# A helical minibinder against Streptomyces sigma-70

An arginine on one of the target's helices stands out at this site, reached by both contacting helices of the starting minibinder and by the loop between them. The target is the Streptomyces RNA polymerase subunit sigma-70, possibly a single domain of it.

Target sequence: MSDEPEATGQDSEEVSRLVDAIEAFRAIEDPAERTKVASEALRRWPDLHSELRSIRQDSVLQLRDQGLTWPQIAAIIGGGIKPERAQQIGKGLSGAQRKKNERAAKAEREE

Starting binder, 90 residues: SEEEKEEAKEELNAILEFGINALKESEGEFRVAKIELADALREFSKKYGNEEGVREILELFEAVLNKKISREEAVKRLREIVERLKKELN

Folding the sequences together gives this model.
Amino acid sequence: MSDEPEATGQDSEEVSRLVDAIEAFRAIEDPAERTKVASEALRRWPDLHSELRSIRQDSVLQLRDQGLTWPQIAAIIGGGIKPERAQQIGKGLSGAQRKKNERAAKAEREE
Amino acid sequence: SEEEKEEAKEELNAILEFGINALKESEGEFRVAKIELADALREFSKKYGNEEGVREILELFEAVLNKKISREEAVKRLREIVERLKKELN
């Protein structure tokens, strides 16, 4: 697992596979095909990024339910993030999620 | 309606708090938070309008990422933009 080009020394197997998959686009010999495949990935990227954020959010809430404090959760997330940021990650700071929750609550009040 | 104006002001307050906290983070988490912020701002613009104000916030955060402006100055400008947008809802 030490053959990653930009290994941080803490990359998980899953992160290393993701990095390898992206680097594989460079190995596509036909530039037209390389353009097509990279473009397909880029069009999907916002949804993939959102899914990773959702996975992290759910995991943070699970840790909170287990009794961990926000500083402890921030330490698990890593990167020196602040406890306030860890809390916001659990709360769901995507505008789409907040708007869904607000619309649902509003609709229930107006029934 | 007055209810929609209050909802928009609450969303702008959430955007401000979110943005200030994002600006305290290192580059890696800042990039993640910036994408979250962009999603929220697009949804805000769809519902309440003001595409120019939304663009200003996005450009501000891009300037921070490109090291054109300090994080501290970006906080000040973010507060100014959000306060202006809240006043425009009146």
């Amino acid at each position: 697992m030490s053959d990653e080009p930009e290994a941080t020394g803490q990359d998980s197997e899953e992160v290393s596979r993701l990095v390898d998959a992206i680097e594989a686009f460079r190995a596509i010999e036909d530039p037209a095909e390389r353009t097509k495949v990279a473009s397909e990935a880029l069009r999907r990227w916002p949804d993939l990024h959102s899914e990773l954020r959702s996975i992290r959010q759910d995991s943070v809430l699970q840790l909170r339910d287990q009794g961990l404090t926000w500083p402890q959760i921030a330490a698990i997330i890593g990167g020196g993030i602040k406890p306030e940021r860890a809390q916001q990650i659990g709360k769901g700071l995507s505008g789409a999620q907040r708007k869904k929750n607000e619309r649902a609550a509003k609709a229930e009040r107006e029934e | 309606s007055e209810e929609e104006k209050e909802e928009a002001k609450e969303e702008l307050n959430a955007i401000l708090e979110f943005g200030i906290n994002a600006l305290k983070e290192s580059e890696g988490e800042f990039r993640v938070a910036k994408i979250e912020l962009a999603d929220a701002l697009r949804e805000f613009s769809k519902k309440y309008g003001n595409e120019e104000g939304v663009r200003e916030i996005l450009e501000l955060f891009e300037a921070v990422l490109n090291k054109k402006i300090s994080r501290e100055e970006a906080v000040k400008r973010l507060r100014e933009i959000v306060e202006r947008l809240k006043k425009e809802l009146n």

All structures and binding outcomes here are computed, not measured.

That arginine, the target's Arg85, forms salt bridges with Glu29 and Glu36 on binder helix 2. Nearby, binder Glu29 also pairs with target Arg56, and binder Asp39 with target Arg53. Each trial mutates the current lead, the best binder up to that point.

## Helix 2 and the arginine cluster

Trial 1 puts methionine in place of Ile35, and predicted binding is stronger than that of the starting design. Both side chains rest against the target's His49. Flexible, unbranched methionine may fit the ring better, though the contacts alone do not explain the gain. Met35 is carried forward.

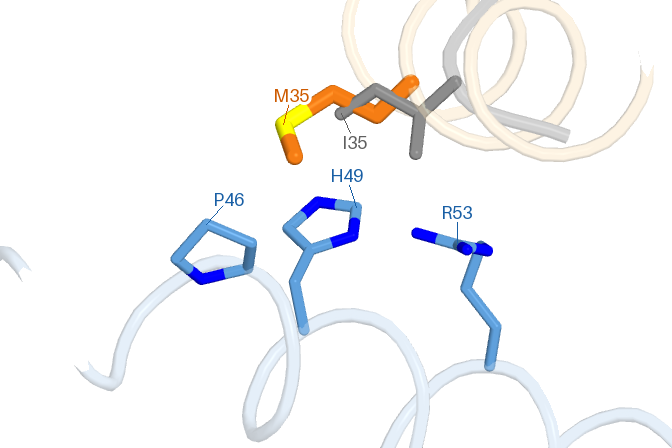
Methionine (orange) in place of binder Ile35 (gray), with target Pro46, His49 and Arg53 in blue. Dashes in these pictures mark polar contacts in a single prediction; some don't hold up in repeat predictions, and the text doesn't count them.

In trial 2, with isoleucine in place of Glu29 and glycine in place of Ala40, modelled association is strongly disfavored relative to the current lead. No reliable bound arrangement emerges. Isoleucine cannot reproduce the salt bridges to target Arg56 and Arg85, while glycine removes the methyl group touching target Leu93 and may loosen the helix. Either could contribute.

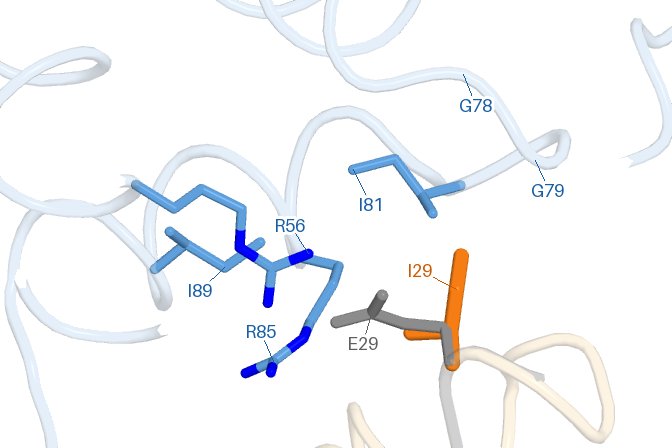
Isoleucine in place of Glu29, overlaid on the earlier pose near target Arg56, Ile81 and Arg85.

## The target's C-terminal helix

Trial 3 introduces glutamate in place of Ala14 and serine in place of Lys47, and predicted binding improves. Alanine only grazes the target, whereas glutamate hydrogen-bonds to its Ser94 and pairs with its Lys99. Serine removes a positive charge from beside that same lysine, and binder Glu4 and Glu7 gain salt bridges to target Arg103. Better charge matching is the likely reason, although neither mutation can be credited alone. Both are kept.

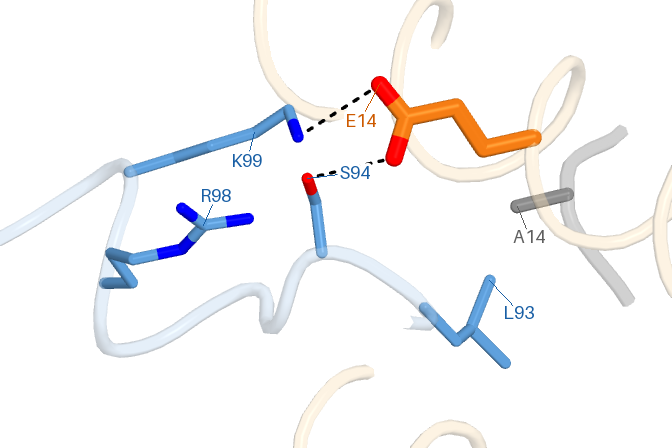
Glutamate in place of Ala14, with target Leu93, Ser94, Arg98 and Lys99.

## The binder's loop and the target's Leu93

The variant in trial 4 has arginine in place of Glu7 and serine in place of Glu25, and its computed binding is far weaker than the current lead's. Charge reversal at position 7 removes a salt bridge to target Arg103. Serine loses the glutamate's packing against target Ile81 and its hydrogen bond to the target's Lys82 backbone. The binder shifts, and further salt bridges to the target's Lys99 and Arg103 disappear.

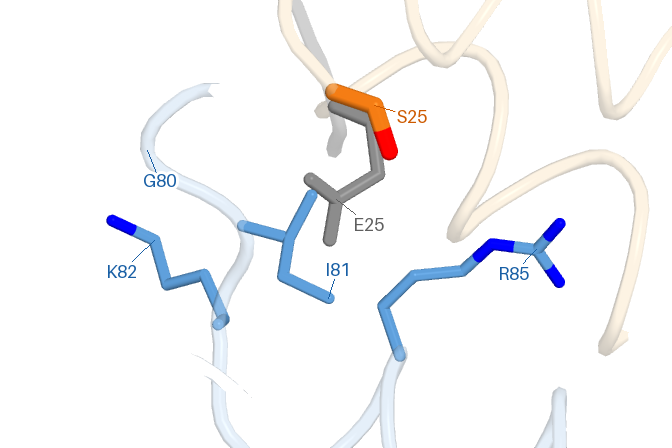
Serine in place of Glu25, with target Ile81, Lys82 and Arg85.

For the binder carrying isoleucine in place of Ala40, in trial 5, association is predicted to be disfavored. Despite its size, isoleucine makes less contact with target Leu93 than alanine does, and binder Glu4, Glu11 and Glu14 lose salt bridges. The branched side chain may disturb how the helices sit on the target.

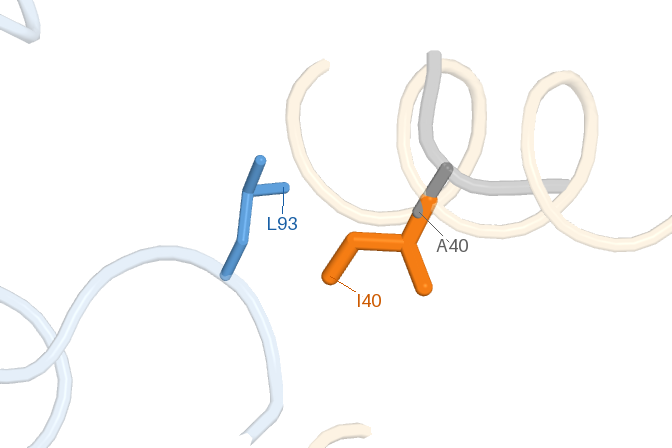
Isoleucine in place of Ala40, beside target Leu93.

Trial 6 combines arginine in place of Glu3 with alanine in place of Glu25, and modelled binding is severely impaired. Position 3 largely withdraws from target Arg103, whose charge it now shares. Alanine, like serine, gives up the hydrogen bond to target Lys82 and most of the neighboring packing, and new contacts elsewhere do not compensate. This suggests that position 25 needs a longer side chain, though neither trial isolates it.

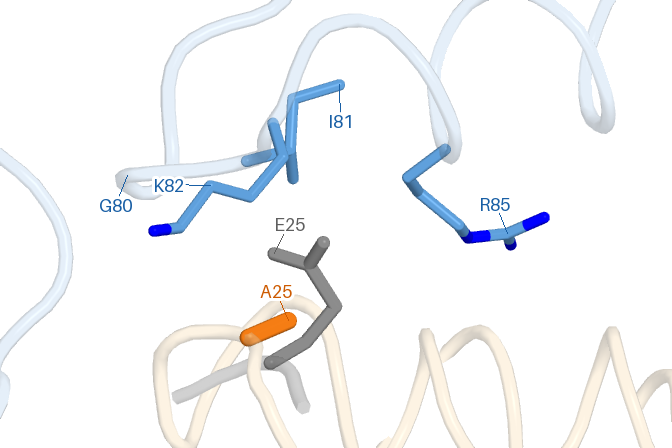
Alanine in place of Glu25, with target Ile81, Lys82 and Arg85.

## The acidic faces of the binder helices

Trial 7 assesses tyrosine in place of both Glu11 and Glu36, and predicted binding is far weaker than the current lead's. These glutamates pair with the target's Lys99 and Arg85, respectively. With bulky neutral rings at both positions, the binder cannot be placed with confidence.

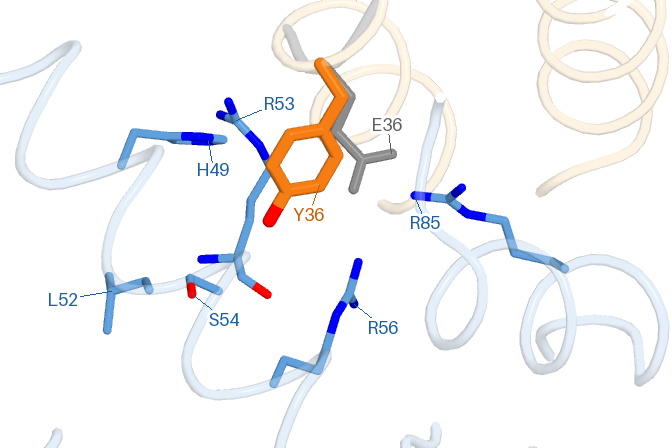
Tyrosine in place of Glu36, overlaid on the earlier pose near target Arg53, Arg56 and Arg85.

With glutamine in place of Glu29, in trial 8, computed association is strongly disfavored. No dependable complex is predicted, even though glutamine retains glutamate's approximate size and can still form hydrogen bonds. The negative charge between target Arg56 and Arg85 therefore appears to be what matters.

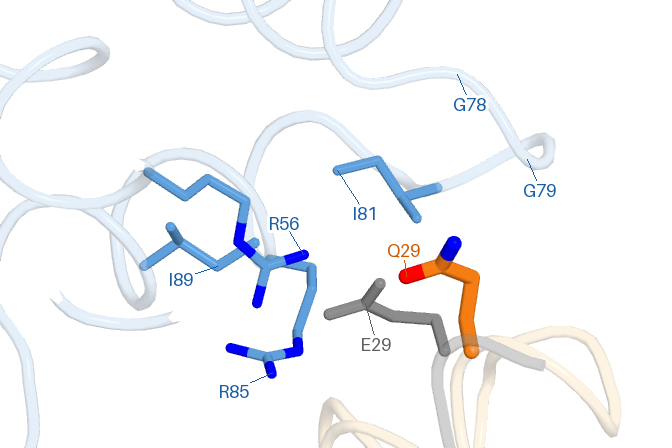
Glutamine in place of Glu29, with target Arg56, Ile81 and Arg85.

Trial 9 tests tyrosine in place of Glu36 alone, and predicted binding is greatly impaired. The glutamate lies against target Arg53 and pairs with target Arg85, while the tyrosine variant finds no well-defined position. This mutation is enough to account for trial 7, leaving the effect of binder Tyr11 unknown.

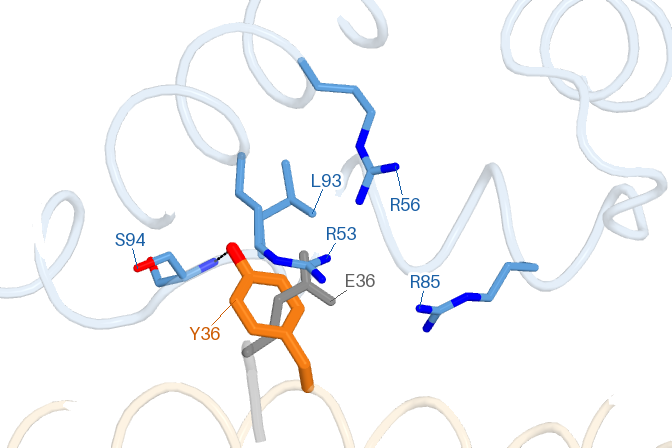
Tyrosine in place of Glu36, with target Arg53, Arg85 and Leu93.

The trial 10 variant has leucine in place of Ile15 and arginine in place of Glu29, and it is expected to bind far more weakly than the current lead. Its placement is again uncertain. Binder Ile15 only brushes target Leu93, so the likelier cause is the positive charge introduced between target Arg56 and Arg85, where even neutral glutamine is poorly tolerated.

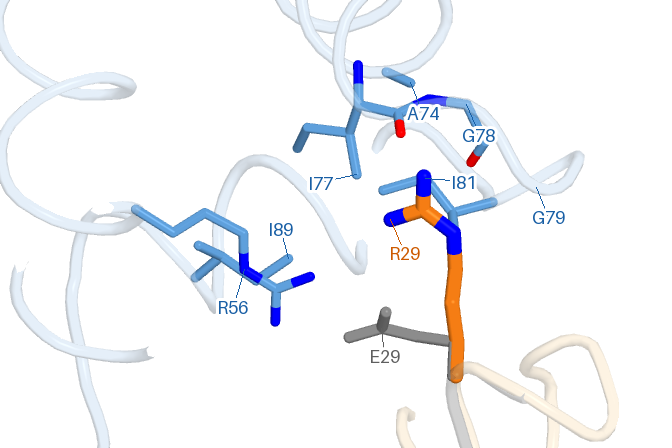
Arginine in place of Glu29, overlaid on the earlier pose near target Arg56, Ile81 and Ile89.

## Around the target's Glu84 and Gln88

In trial 11, with isoleucine in place of Asn21, modelled association is favored over the current lead. Asparagine scarcely reaches the target, whereas isoleucine packs against its Glu84, Arg85 and Gln88. Even charged and polar side chains have hydrocarbon stems, which probably offer a surface for this nonpolar residue. Binder Lys24 also gains a salt bridge to target Glu84. Ile21 joins the current lead.

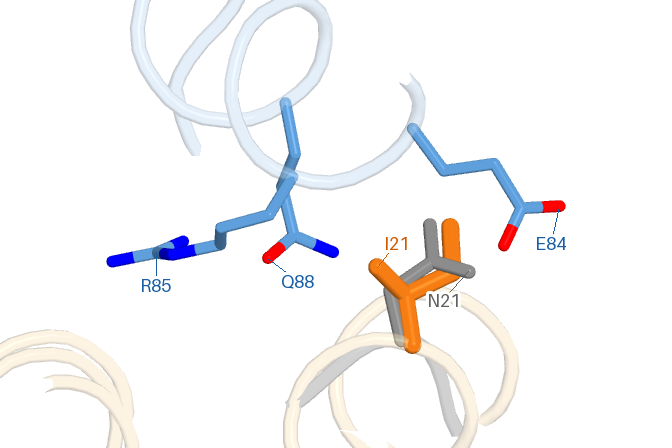
Isoleucine in place of Asn21, with target Glu84, Arg85 and Gln88.

Trial 12 puts valine in place of Glu25 and aspartate in place of Glu43, and predicted binding is impaired. Valine stays against target Arg85 but loses the contacts with target Ile81 and Lys82, while aspartate gains a hydrogen bond to the target's Gln97 backbone. The retained packing may explain why the loss is smaller than with serine or alanine at position 25, but the accompanying mutations differ.

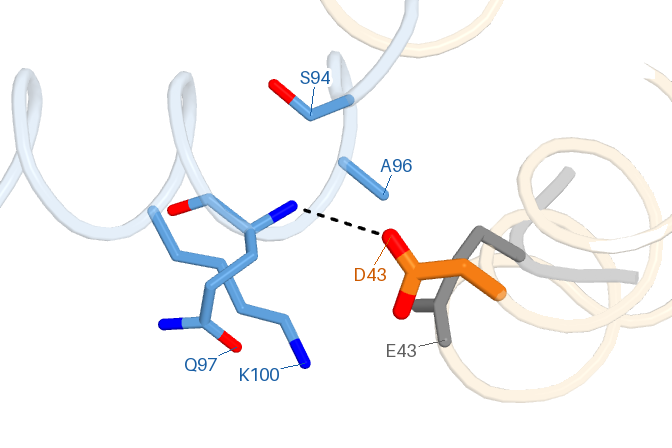
Aspartate in place of Glu43, with target Ala96, Gln97 and Lys100.

Trial 13 examines leucine in place of Ala22 with tyrosine in place of Ser26, and computed binding is weaker than the current lead's. Leucine makes no lasting contact, while tyrosine settles against target Gly79 and Ile81. The contacts do not explain the decline.

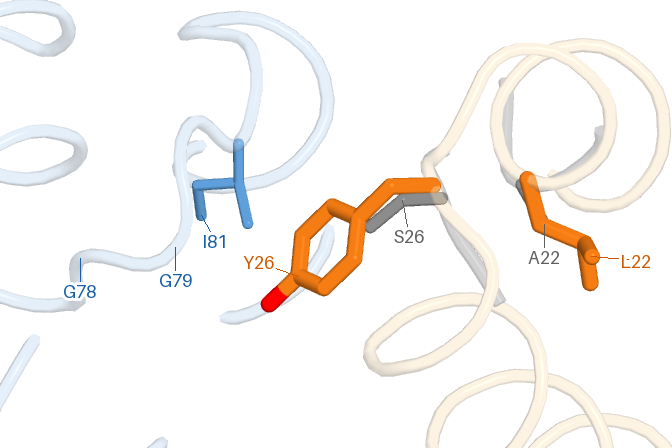
Tyrosine in place of Ser26 and leucine in place of Ala22, with target Gly78, Gly79 and Ile81.

## Packing positions along both helices

For the binder of trial 14, carrying tyrosine in place of both Glu10 and Met35, predicted association is strongly disfavored. No credible docking results. Since binder Glu10 has no persistent partner on the target, crowding by binder Tyr35 near target His49 is a plausible but untested cause.

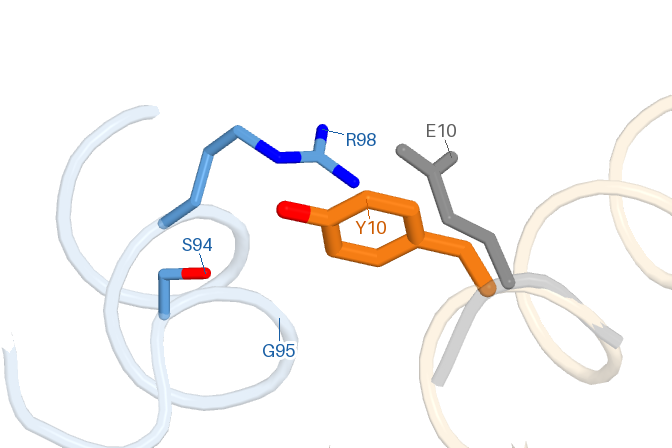
Tyrosine in place of Glu10, overlaid on the earlier pose near target Ser94, Gly95 and Arg98.

Trial 15 introduces threonine in place of Phe18 and tyrosine in place of Ile21, and modelled binding is essentially unchanged. Threonine still meets target Leu93, and tyrosine covers target Glu84 and Gln88 but not Arg85. Binder Lys24 loses its salt bridge, while the backbone of binder Glu17 gains a hydrogen bond to target Gln88. Gains and losses seem to balance, and the current lead stays.

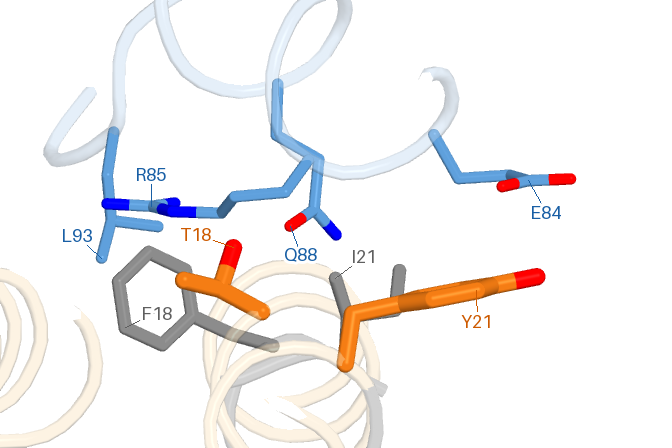
Tyrosine in place of Ile21 and threonine in place of Phe18, with target Glu84, Arg85, Gln88 and Leu93.

The variant in trial 16 has glutamine in place of Glu10 and valine in place of Phe18, and its predicted binding is stronger than the current lead's. Position 10 has no stable contact before or after. Valine preserves packing against target Gln88 and Leu93, while binder Glu14 gains contacts with target Leu93 and Ser94, and binder Glu7 pairs with target Lys99. A smaller nonpolar residue may let helix 1 seat better, though its effect is not isolated. Both mutations are retained.

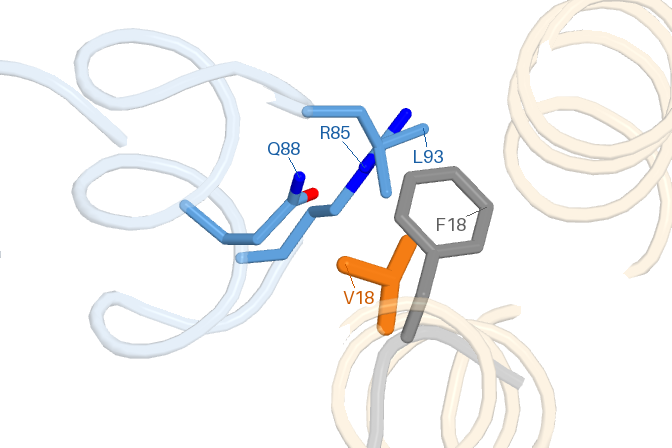
Valine in place of Phe18, with target Arg85, Gln88 and Leu93.

## Beside the target's Arg53

In trial 17, with tyrosine in place of Glu4 and proline in place of Val32, computed association is heavily disfavored. The variant has no trustworthy bound model. Binder Glu4 has no regular contact in the current lead, but Val32 lies against target Arg53. Proline lacks a backbone amide hydrogen and may distort helix 2 between the binder's Glu29 and Glu36, making it the likelier cause.

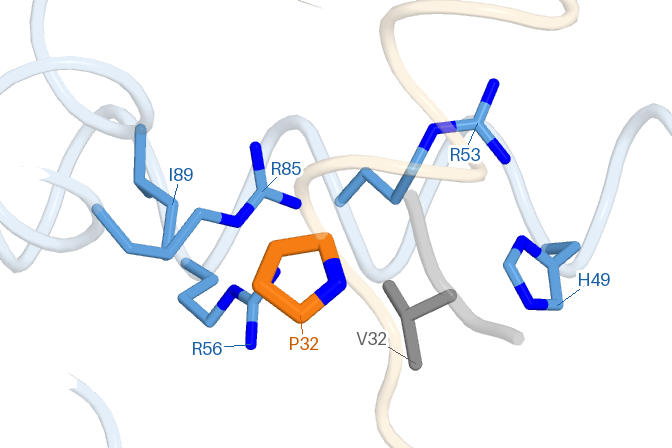
Proline in place of Val32, overlaid on the earlier pose near target His49, Arg53 and Arg56.

Trial 18 puts arginine in place of Glu36, and predicted binding is severely impaired. The glutamate pairs with target Arg85 and touches target Arg53 and Leu93; with arginine, no convincing complex forms in the model. Like tyrosine, arginine removes the carboxylate and adds bulk, and it probably brings charge repulsion as well.

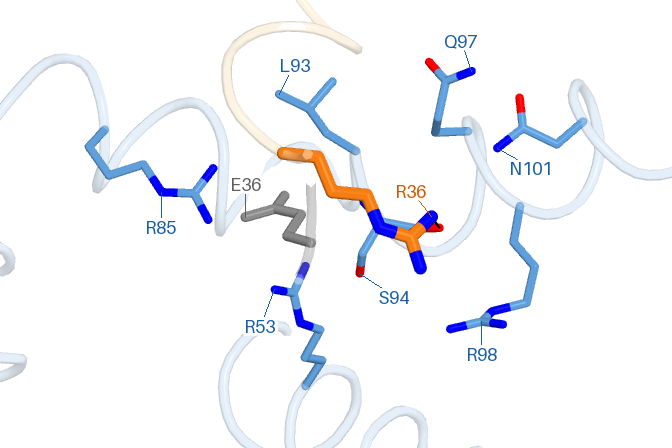
Arginine in place of Glu36, with target Arg53, Arg85 and Leu93.

## The interface as a whole

The best design is that of trial 16, which carries the new residues Gln10, Glu14, Val18, Ile21, Met35 and Ser47. Its interface is confidently modelled, and its predicted binding is far stronger than that of the starting design.

Final binder: SEEEKEEAKQELNEILEVGIIALKESEGEFRVAKMELADALREFSKSYGNEEGVREILELFEAVLNKKISREEAVKRLREIVERLKKELN

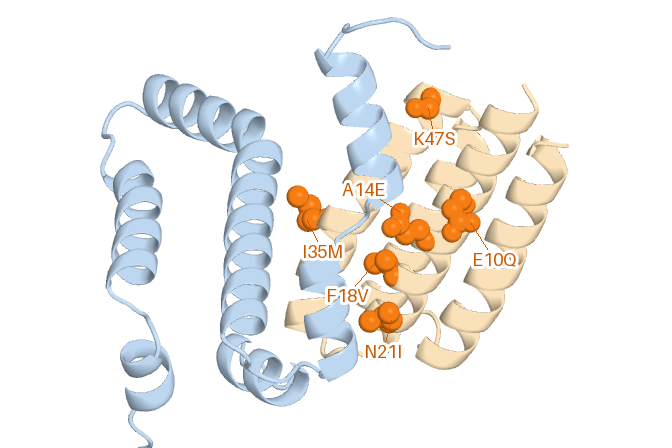
The final complex, with the target in pale blue, the binder in pale orange and side chains that differ from the start as orange spheres.

Above all, the predictions favor glutamates at binder positions 29 and 36, facing the cluster of target Arg53, Arg56 and Arg85. On the less direct evidence of paired mutations, they also favor binder Glu25 against the target's Ile81 and Lys82, and binder Glu7 and Glu14, with a neutral residue at 47, along the target's basic helix from Ser94 to Arg103.

Around these polar contacts, the models prefer moderately sized nonpolar side chains: isoleucine at 21 across target Glu84, Arg85 and Gln88, methionine at 35 on target His49, and probably valine at 18 by target Leu93. Position 40 fares better as alanine than as isoleucine. The predictions argue most clearly against neutralizing or reversing the charge at 29 or 36, and more tentatively against shortening residue 25, placing positive charges near the target's Lys99 and Arg103, or introducing proline into helix 2.